Scientist: The target is the SMI1-KNR4 cell-wall protein from an unclassified Streptomyces.

Target sequence: MLAAEARLGVRLPPAYRNFLLTSNGWTTIGRLDLLGAEEIGWFPDLDPGLLEAWESAGFPDVTGTLERSLLITNDDGGSGGHWLLDSGRVAEDGEWIAYEWWPGEGGDLEEHDNFGDLVARAVEASS

Starting minibinder: MKKKEEKEAAKELLEKFKTPKELVEHMKDVTDNEEFEEVARALLYVYRDARRNGNPNAKKYLIFFQIFLRAGKRKGLDVTNARKAYRRVLRE

Here is the predicted structure of the unmutated complex.
């Protein structure tokens, strides 16, 4: 049982949970700097300023997703990439919809079926 | 756009727009890609200058650029050159 689940009040999606249990010491995938289990958190807790700015600008499709999501990457002061796990979009197998979000590249939420698919895509793109 | 022109545009921008909402409202008056690109480059100048000088507002200015870029994309403007400029600034 991960201490992060108790801290966050949620059971993590299976693929991501297994990743955290087996990947101690990973720091990057491509351009993404992954956070350790003790560092991940809800997006509104980890980068409230970015959320507030995008809310005030009138992008509810983006901010609605951010409000529900865990941020699992270091956003490097907002210049980095964001991997997000959406707690409001959970499949029957317990997996959560995952997103890749680069606000400086146009701000589209790139949707993936789950964390595993997101990783596979990122590994493929970096080769 | 010359460095001096970017600096002057950046000064005007900072005096004129204080919030992301104000930037999005300004986008309603931006009608062509050249005007969009001028503002985008000025926002990047502001961000780059703040970053180089250790100004704590650097993140705010980066977010301003990001939101301006998204607003332009939503309006159907060509954001390609602004994205390229952004990537160059990040590599510095």
């Amino acid at each position: 049982m991960l201490a992060a689940e108790a801290r966050l009040g949620v059971r993590l999606p299976p693929a991501y949970r297994n990743f955290l249990l087996t990947s101690n010491g990973w720091t990057t995938i491509g351009r993404l700097d992954l956070l350790g289990a003790e560092e991940i958190g809800w997006f509104p807790d980890l980068d409230p300023g970015l959320l507030e700015a995008w809310e005030s600008a009138g992008f509810p499709d983006v901010t609605g997703t951010l409000e529900r999501s865990l941020l699992i990457t270091n956003d490097d002061g907002g210049s980095g990439g964001h991997w997000l796990l959406d707690s409001g979009r959970v499949a029957e197998d317990g997996e959560w919809i995952a997103y890749e979000w680069w606000p400086g590249e146009g701000g589209d939420l790139e949707e993936h079926d789950n964390f595993g698919d997101l990783v596979a895509r990122a590994v493929e793109a970096s080769s | 756009m010359k460095k001096k022109e970017e600096k002057e545009a950046a000064k005007e921008l900072l005096e004129k727009f204080k919030t992301p909402k104000e930037l999005v409202e300004h986008m309603k008056d931006v009608t062509d890609n050249e005007e969009f690109e001028e503002v985008a480059r000025a926002l990047l100048y502001v961000y780059r200058d703040a970053r180089r000088n250790g100004n704590p507002n650097a993140k705010k200015y980066l977010i301003f650029f990001q939101i301006f870029l998204r607003a332009g994309k939503r309006k159907g403007l060509d954001v390609t050159n602004a994205r390229k400029a952004y990537r160059r600034v990040l590599r510095e």

Colleague: Every structure and every effect on binding here is a computed prediction, not a measurement.

Scientist: What does L69F/Y86I do to the binder?

Colleague: Predicted affinity decreases sharply from the starting design, our reference. L69 lies against target G104, E105 and G106, whereas phenylalanine keeps only G106. Residue 86 shifts from target G104 to E105, so both positions let go of G104. Either substitution could be responsible.

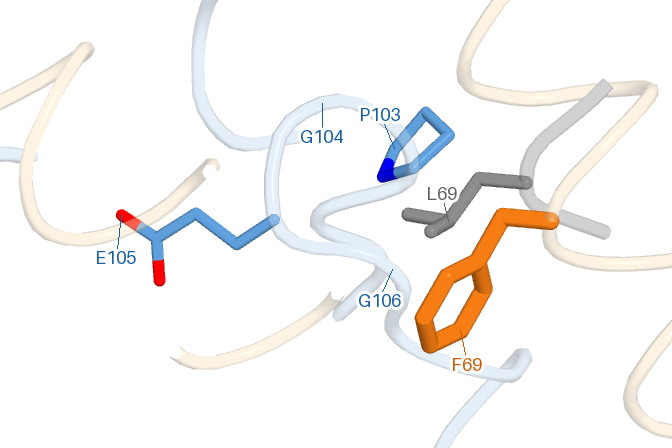
L69F near target P103, G104, E105 and G106, with the old side chain gray, the new one orange and target residues blue. Here and below, any dashes link polar atoms that lie close in one sampled model; the text goes by what most predictions agree on, which may be fewer bonds.

Scientist: And K21Q, in helix 2?

Colleague: Predicted binding is about the same. Lysine and glutamine both only graze target S56, so the side chain probably contributes little. The reference keeps K21.

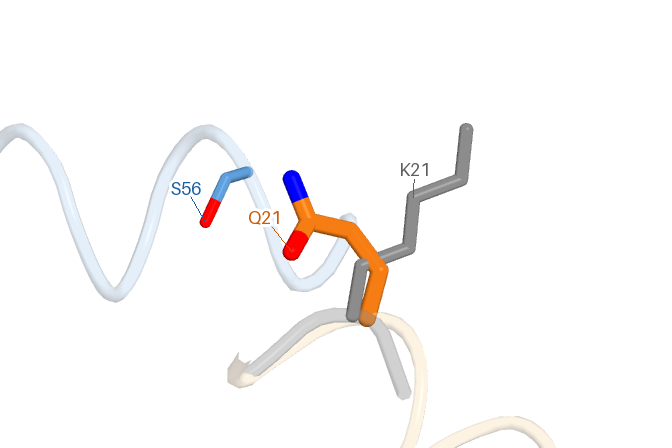
K21Q beside target S56.

Scientist: What about K59R/Y86F?

Colleague: The modelled interface improves, and this mutant becomes the reference. In helix 4, arginine preserves lysine's salt bridge to target D47 and turns a packing contact with target G77 into a hydrogen bond to its backbone, plausibly because its branched tip offers more donors. In helix 5, phenylalanine still covers target G104 without tyrosine's hydroxyl. The credit can't be divided between them.

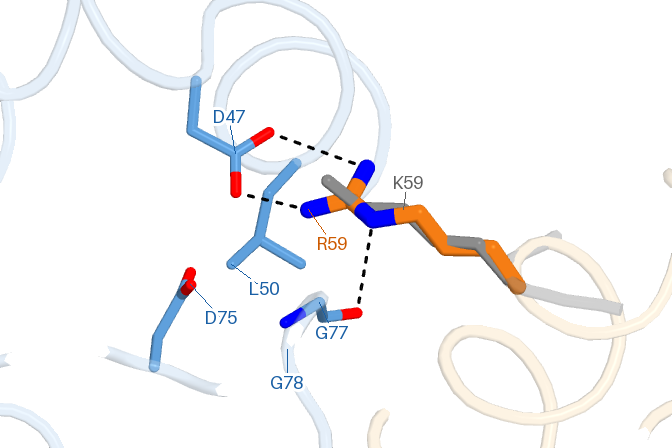
K59R with target D47, G77 and their neighbours.

Scientist: How does H26L fare?

Colleague: Predicted affinity increases, so L26 joins the reference. Neither residue has a lasting target contact, but nearby, binder P20 now rests against target S56, and K21 gains a backbone hydrogen bond to it. Leucine favors helices and may settle helix 2, which would be an indirect effect.

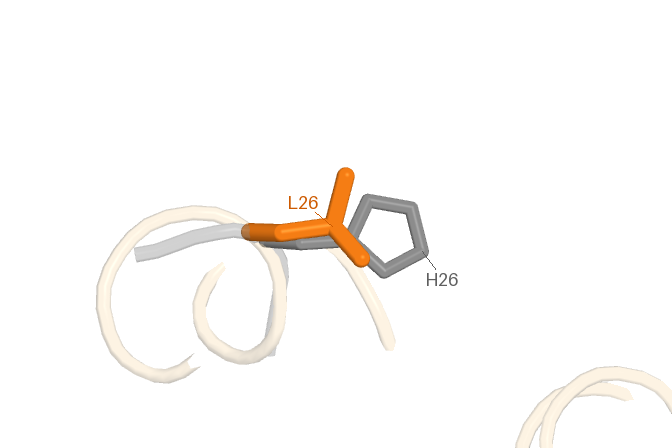
H26L, with no target residue near enough to draw.

Scientist: What happens with R59H/R74Y?

Colleague: Predicted binding is much weaker. The shorter, mostly neutral histidine loses arginine's links to target D47 and G77, and binder Q66 loses its hydrogen bond to target G78. Tyrosine 74 leans on target F59 as arginine did. That points toward binder position 59, without isolating it.

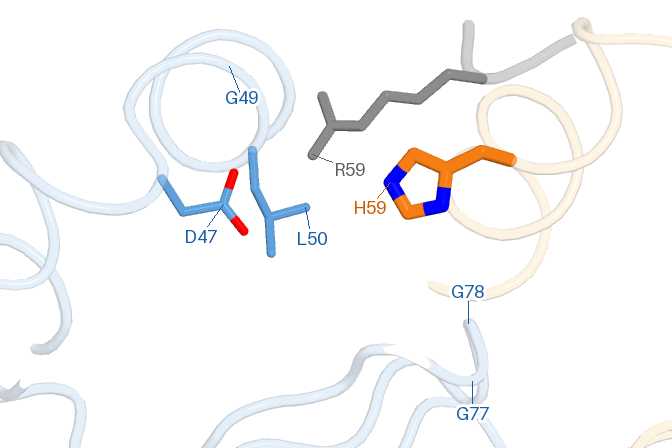
R59H near target D47, L50 and G77.

Scientist: And V24D?

Colleague: The modelled interface deteriorates severely. Valine in helix 2 sits against the methyl group of target A57, which aspartate hardly reaches. A charged group is probably costly in this nonpolar spot.

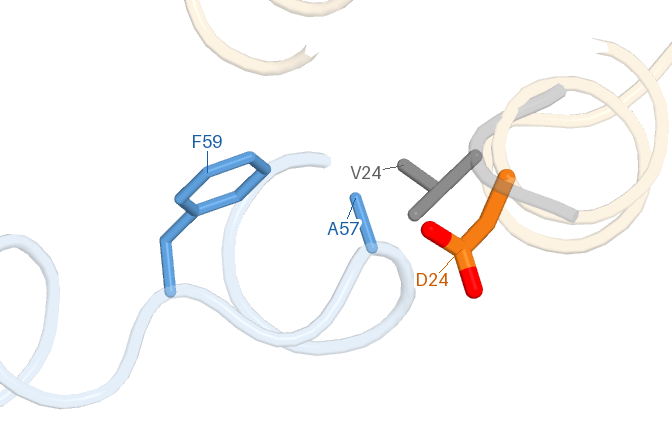
V24D beside target A57 and F59.

Scientist: What comes of Q66R/R83M?

Colleague: A large decrease in predicted affinity. Arginine 66 stays against target P103 but lacks glutamine's hydrogen bond to the target G78 backbone. Methionine 83 still touches target E105 but cannot form arginine's salt bridge. Each removes a polar interaction, and both may matter.

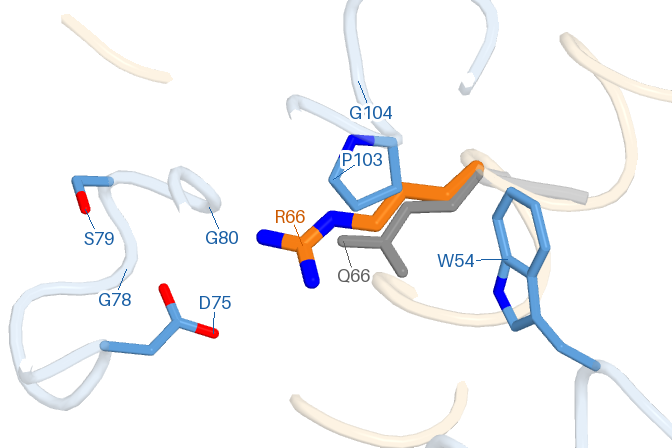
Q66R among target W54, G78 and P103.

Scientist: How about P20Y/R59N?

Colleague: This mutant's predicted binding is far weaker. P20 fits against A53, S56 and A57 on a target helix, while the bulkier tyrosine meets only A53, and binder K21 loses its bond to target S56. Asparagine 59, like histidine, gives up target D47 and G77. The damage could come from either patch.

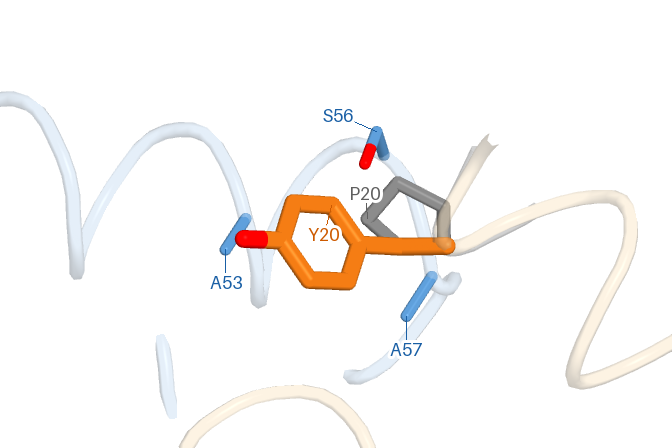
P20Y facing target A53, S56 and A57.

Scientist: And Q66K/L90R?

Colleague: Predicted affinity decreases steeply. Lysine keeps the contacts with target G78 and P103 and adds G104, while arginine 90 hydrogen-bonds to the backbone of target S79, which leucine only brushed. Binder R59 loses its bond to target G77, and L69 leaves target G104, but the contacts don't readily explain so large a drop.

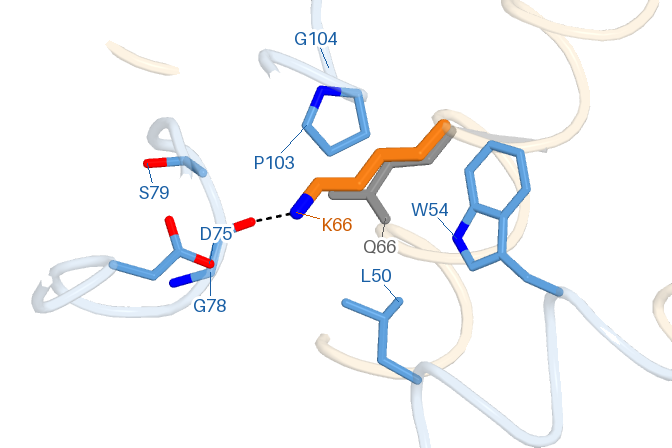
Q66K with target G78, P103, G104 and nearby residues.

Scientist: What does R74L/R87N do?

Colleague: The modelled interface deteriorates. Leucine retains the contact with target F59, but neutral asparagine forfeits R87's salt bridge to target E105. Binder R59 and Q66 also lose their hydrogen bonds to the target backbone. The loss of these polar links is a plausible cause.

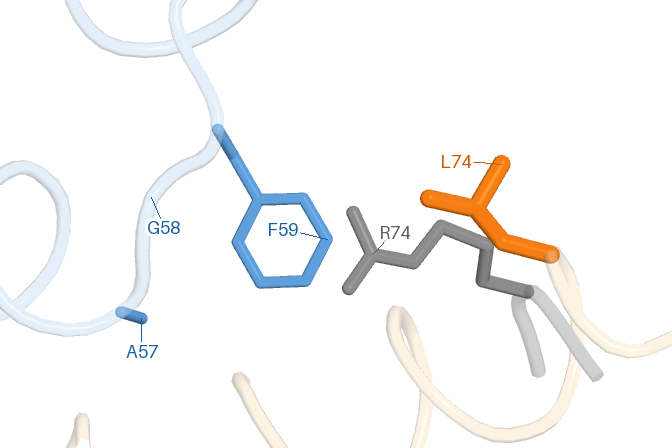
R74L beside target A57, G58 and F59.

Scientist: What about Q66K/R70A?

Colleague: Predicted binding is weaker. Lysine 66 gains a salt bridge to target D75 and contacts with W54 and G104. R70 lay along target W54, F59 and G107, paired with D61 and D108, and bonded to the G106 backbone; alanine keeps only F59. Binder R59 also loses its bond to target G77. This pair alone can't show which substitution hurts.

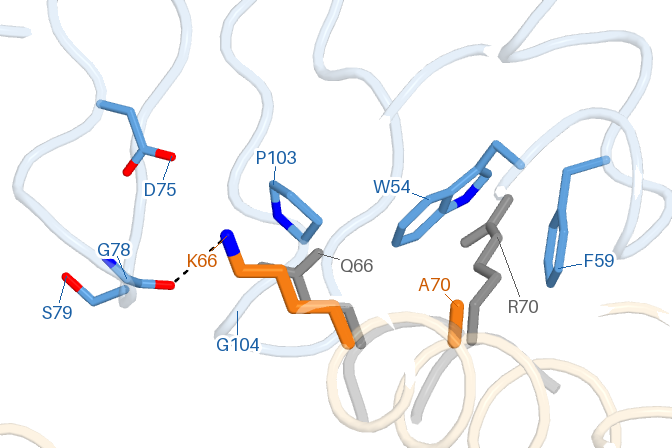
Q66K/R70A near target W54, F59, D75 and P103.

Scientist: And I63R/R70K?

Colleague: Predicted affinity is essentially unchanged, so the reference stands. Arginine 63 keeps isoleucine's contact with target L50, adds G49 and A53, and takes over the D47 salt bridge from binder R59. Lysine 70 holds target W54, F59, G107 and D108 but releases D61 and G106. Gains and losses may cancel.

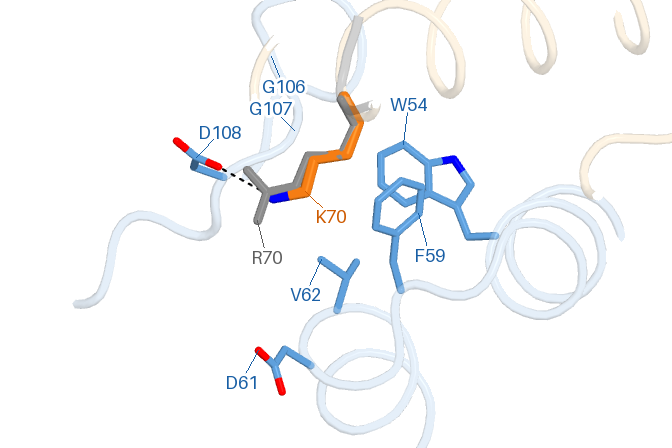
R70K among target W54, F59, D61 and D108.

Scientist: How does V79I, in helix 5, compare?

Colleague: The modelled interface is about as good as before, and the reference keeps valine. Valine has no stable target contact, and the larger isoleucine just skims target E105 and G106. Elsewhere, binder R70 gains a hydrogen bond to the target, while K21 and R59 lose theirs, with little net effect.

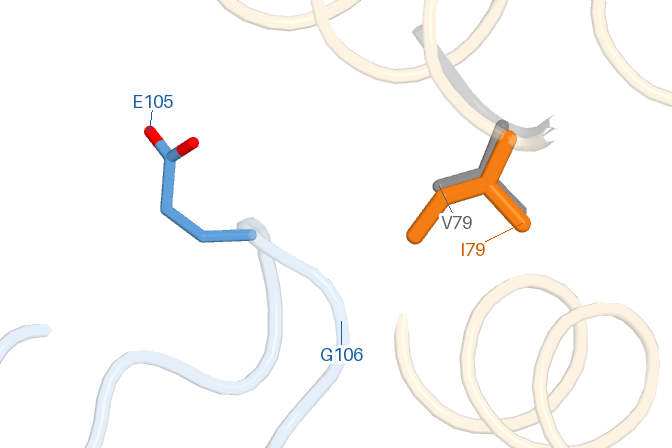
V79I near target E105 and G106.

Scientist: What happens with Q66S/L69K?

Colleague: Predicted binding becomes much weaker. Serine bonds to the backbone of target P103 instead of G78. Lysine 69 trades leucine's packing against target G104 for a backbone hydrogen bond and pairs with E105. Meanwhile, binder P20 and K21 lose their hold on target S56, so the new polar contacts may come at the expense of the overall fit.

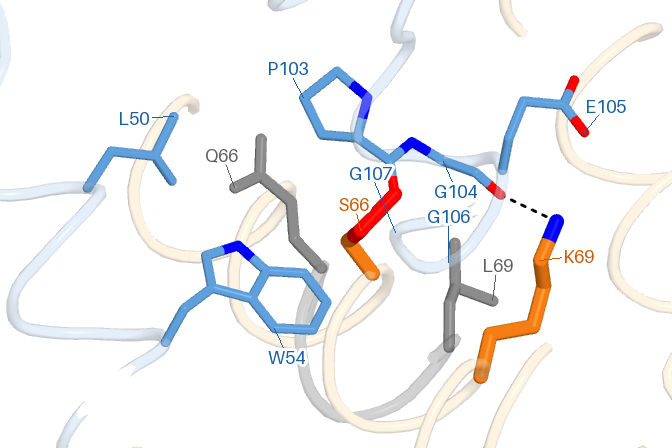
Q66S/L69K with target W54, P103, G104 and E105.

Scientist: And L69F by itself?

Colleague: The modelled interface deteriorates greatly. The ring lies against target E105 and G106 rather than G104, and binder R59, Q66 and L62 lose interactions with target G77, G78 and S79, respectively. Phenylalanine seems too bulky here, which could also account for the result with L69F/Y86I.

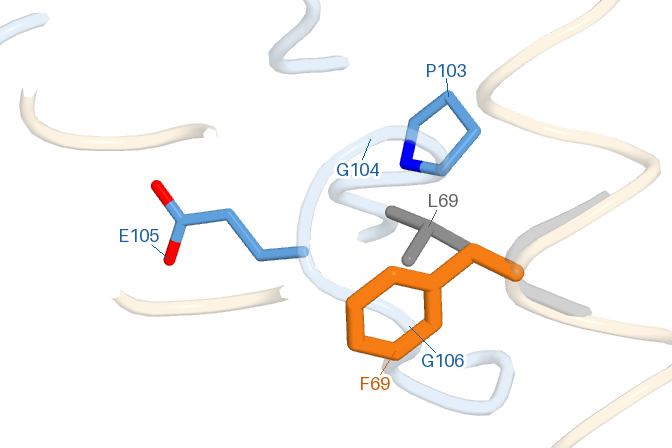
L69F beside target P103 through G106.

Scientist: What about R70A/V79I?

Colleague: Predicted affinity increases, making this the reference. Alanine gives up arginine's salt bridges and hydrogen bond but touches both target W54 and F59. I79 only skims target E105 and G106, while binder R83 gains a hydrogen bond to the E105 backbone. Since V79I alone changed little, R70A appears to help, at least alongside I79. Perhaps a small, helix-favoring residue fits against the rings without the cost of confining a long, charged chain. It also casts suspicion on the lysine in Q66K/R70A.

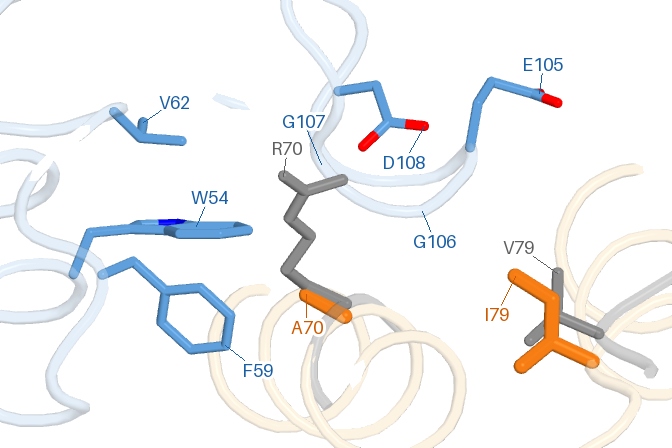
R70A/V79I with target W54, F59, E105 and G106.

Scientist: Which design is best overall?

Colleague: That one, carrying H26L/K59R/R70A/V79I/Y86F. Its predicted binding is far stronger than the starting design's.

Final sequence: MKKKEEKEAAKELLEKFKTPKELVELMKDVTDNEEFEEVARALLYVYRDARRNGNPNARKYLIFFQIFLAAGKRKGLDITNARKAFRRVLRE

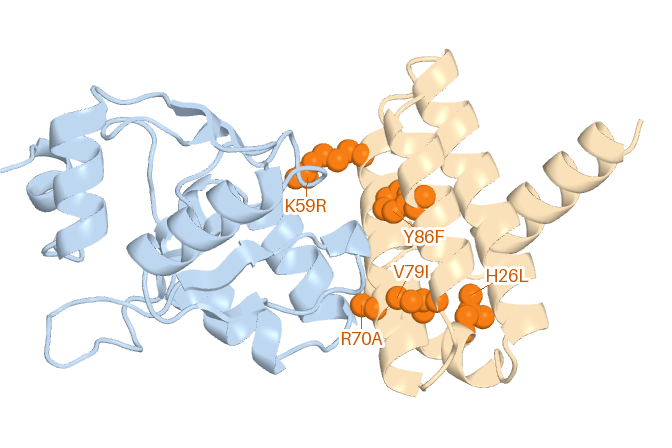
The final complex, with the target pale blue, the binder pale orange and side chains that differ from the start as orange spheres.

Scientist: So what does this target want from a binder?

Colleague: The predictions favor compact nonpolar side chains against target L50, A53, W54, A57 and F59, supplied by I63, I67 and A70 in helix 4 and by P20 and V24 in helix 2. Leucine at 26 seems to help indirectly. Binder L69 and an aromatic ring at 86 cover target G104.

Around that core, they favor arginine at 59 to reach target D47 and the G77 backbone, and glutamine at 66 to bond with the target G78 backbone. Positive residues meet the target's other acids, with K73 pairing with D108, and R83 and R87 with E105.

They argue most directly against aspartate at 24 and phenylalanine at 69. Replacing Q66 or shortening R59 also consistently accompanies weaker predicted binding, though always with a second substitution. Extra salt bridges are no guarantee: at position 70, the best modelled interface does without them.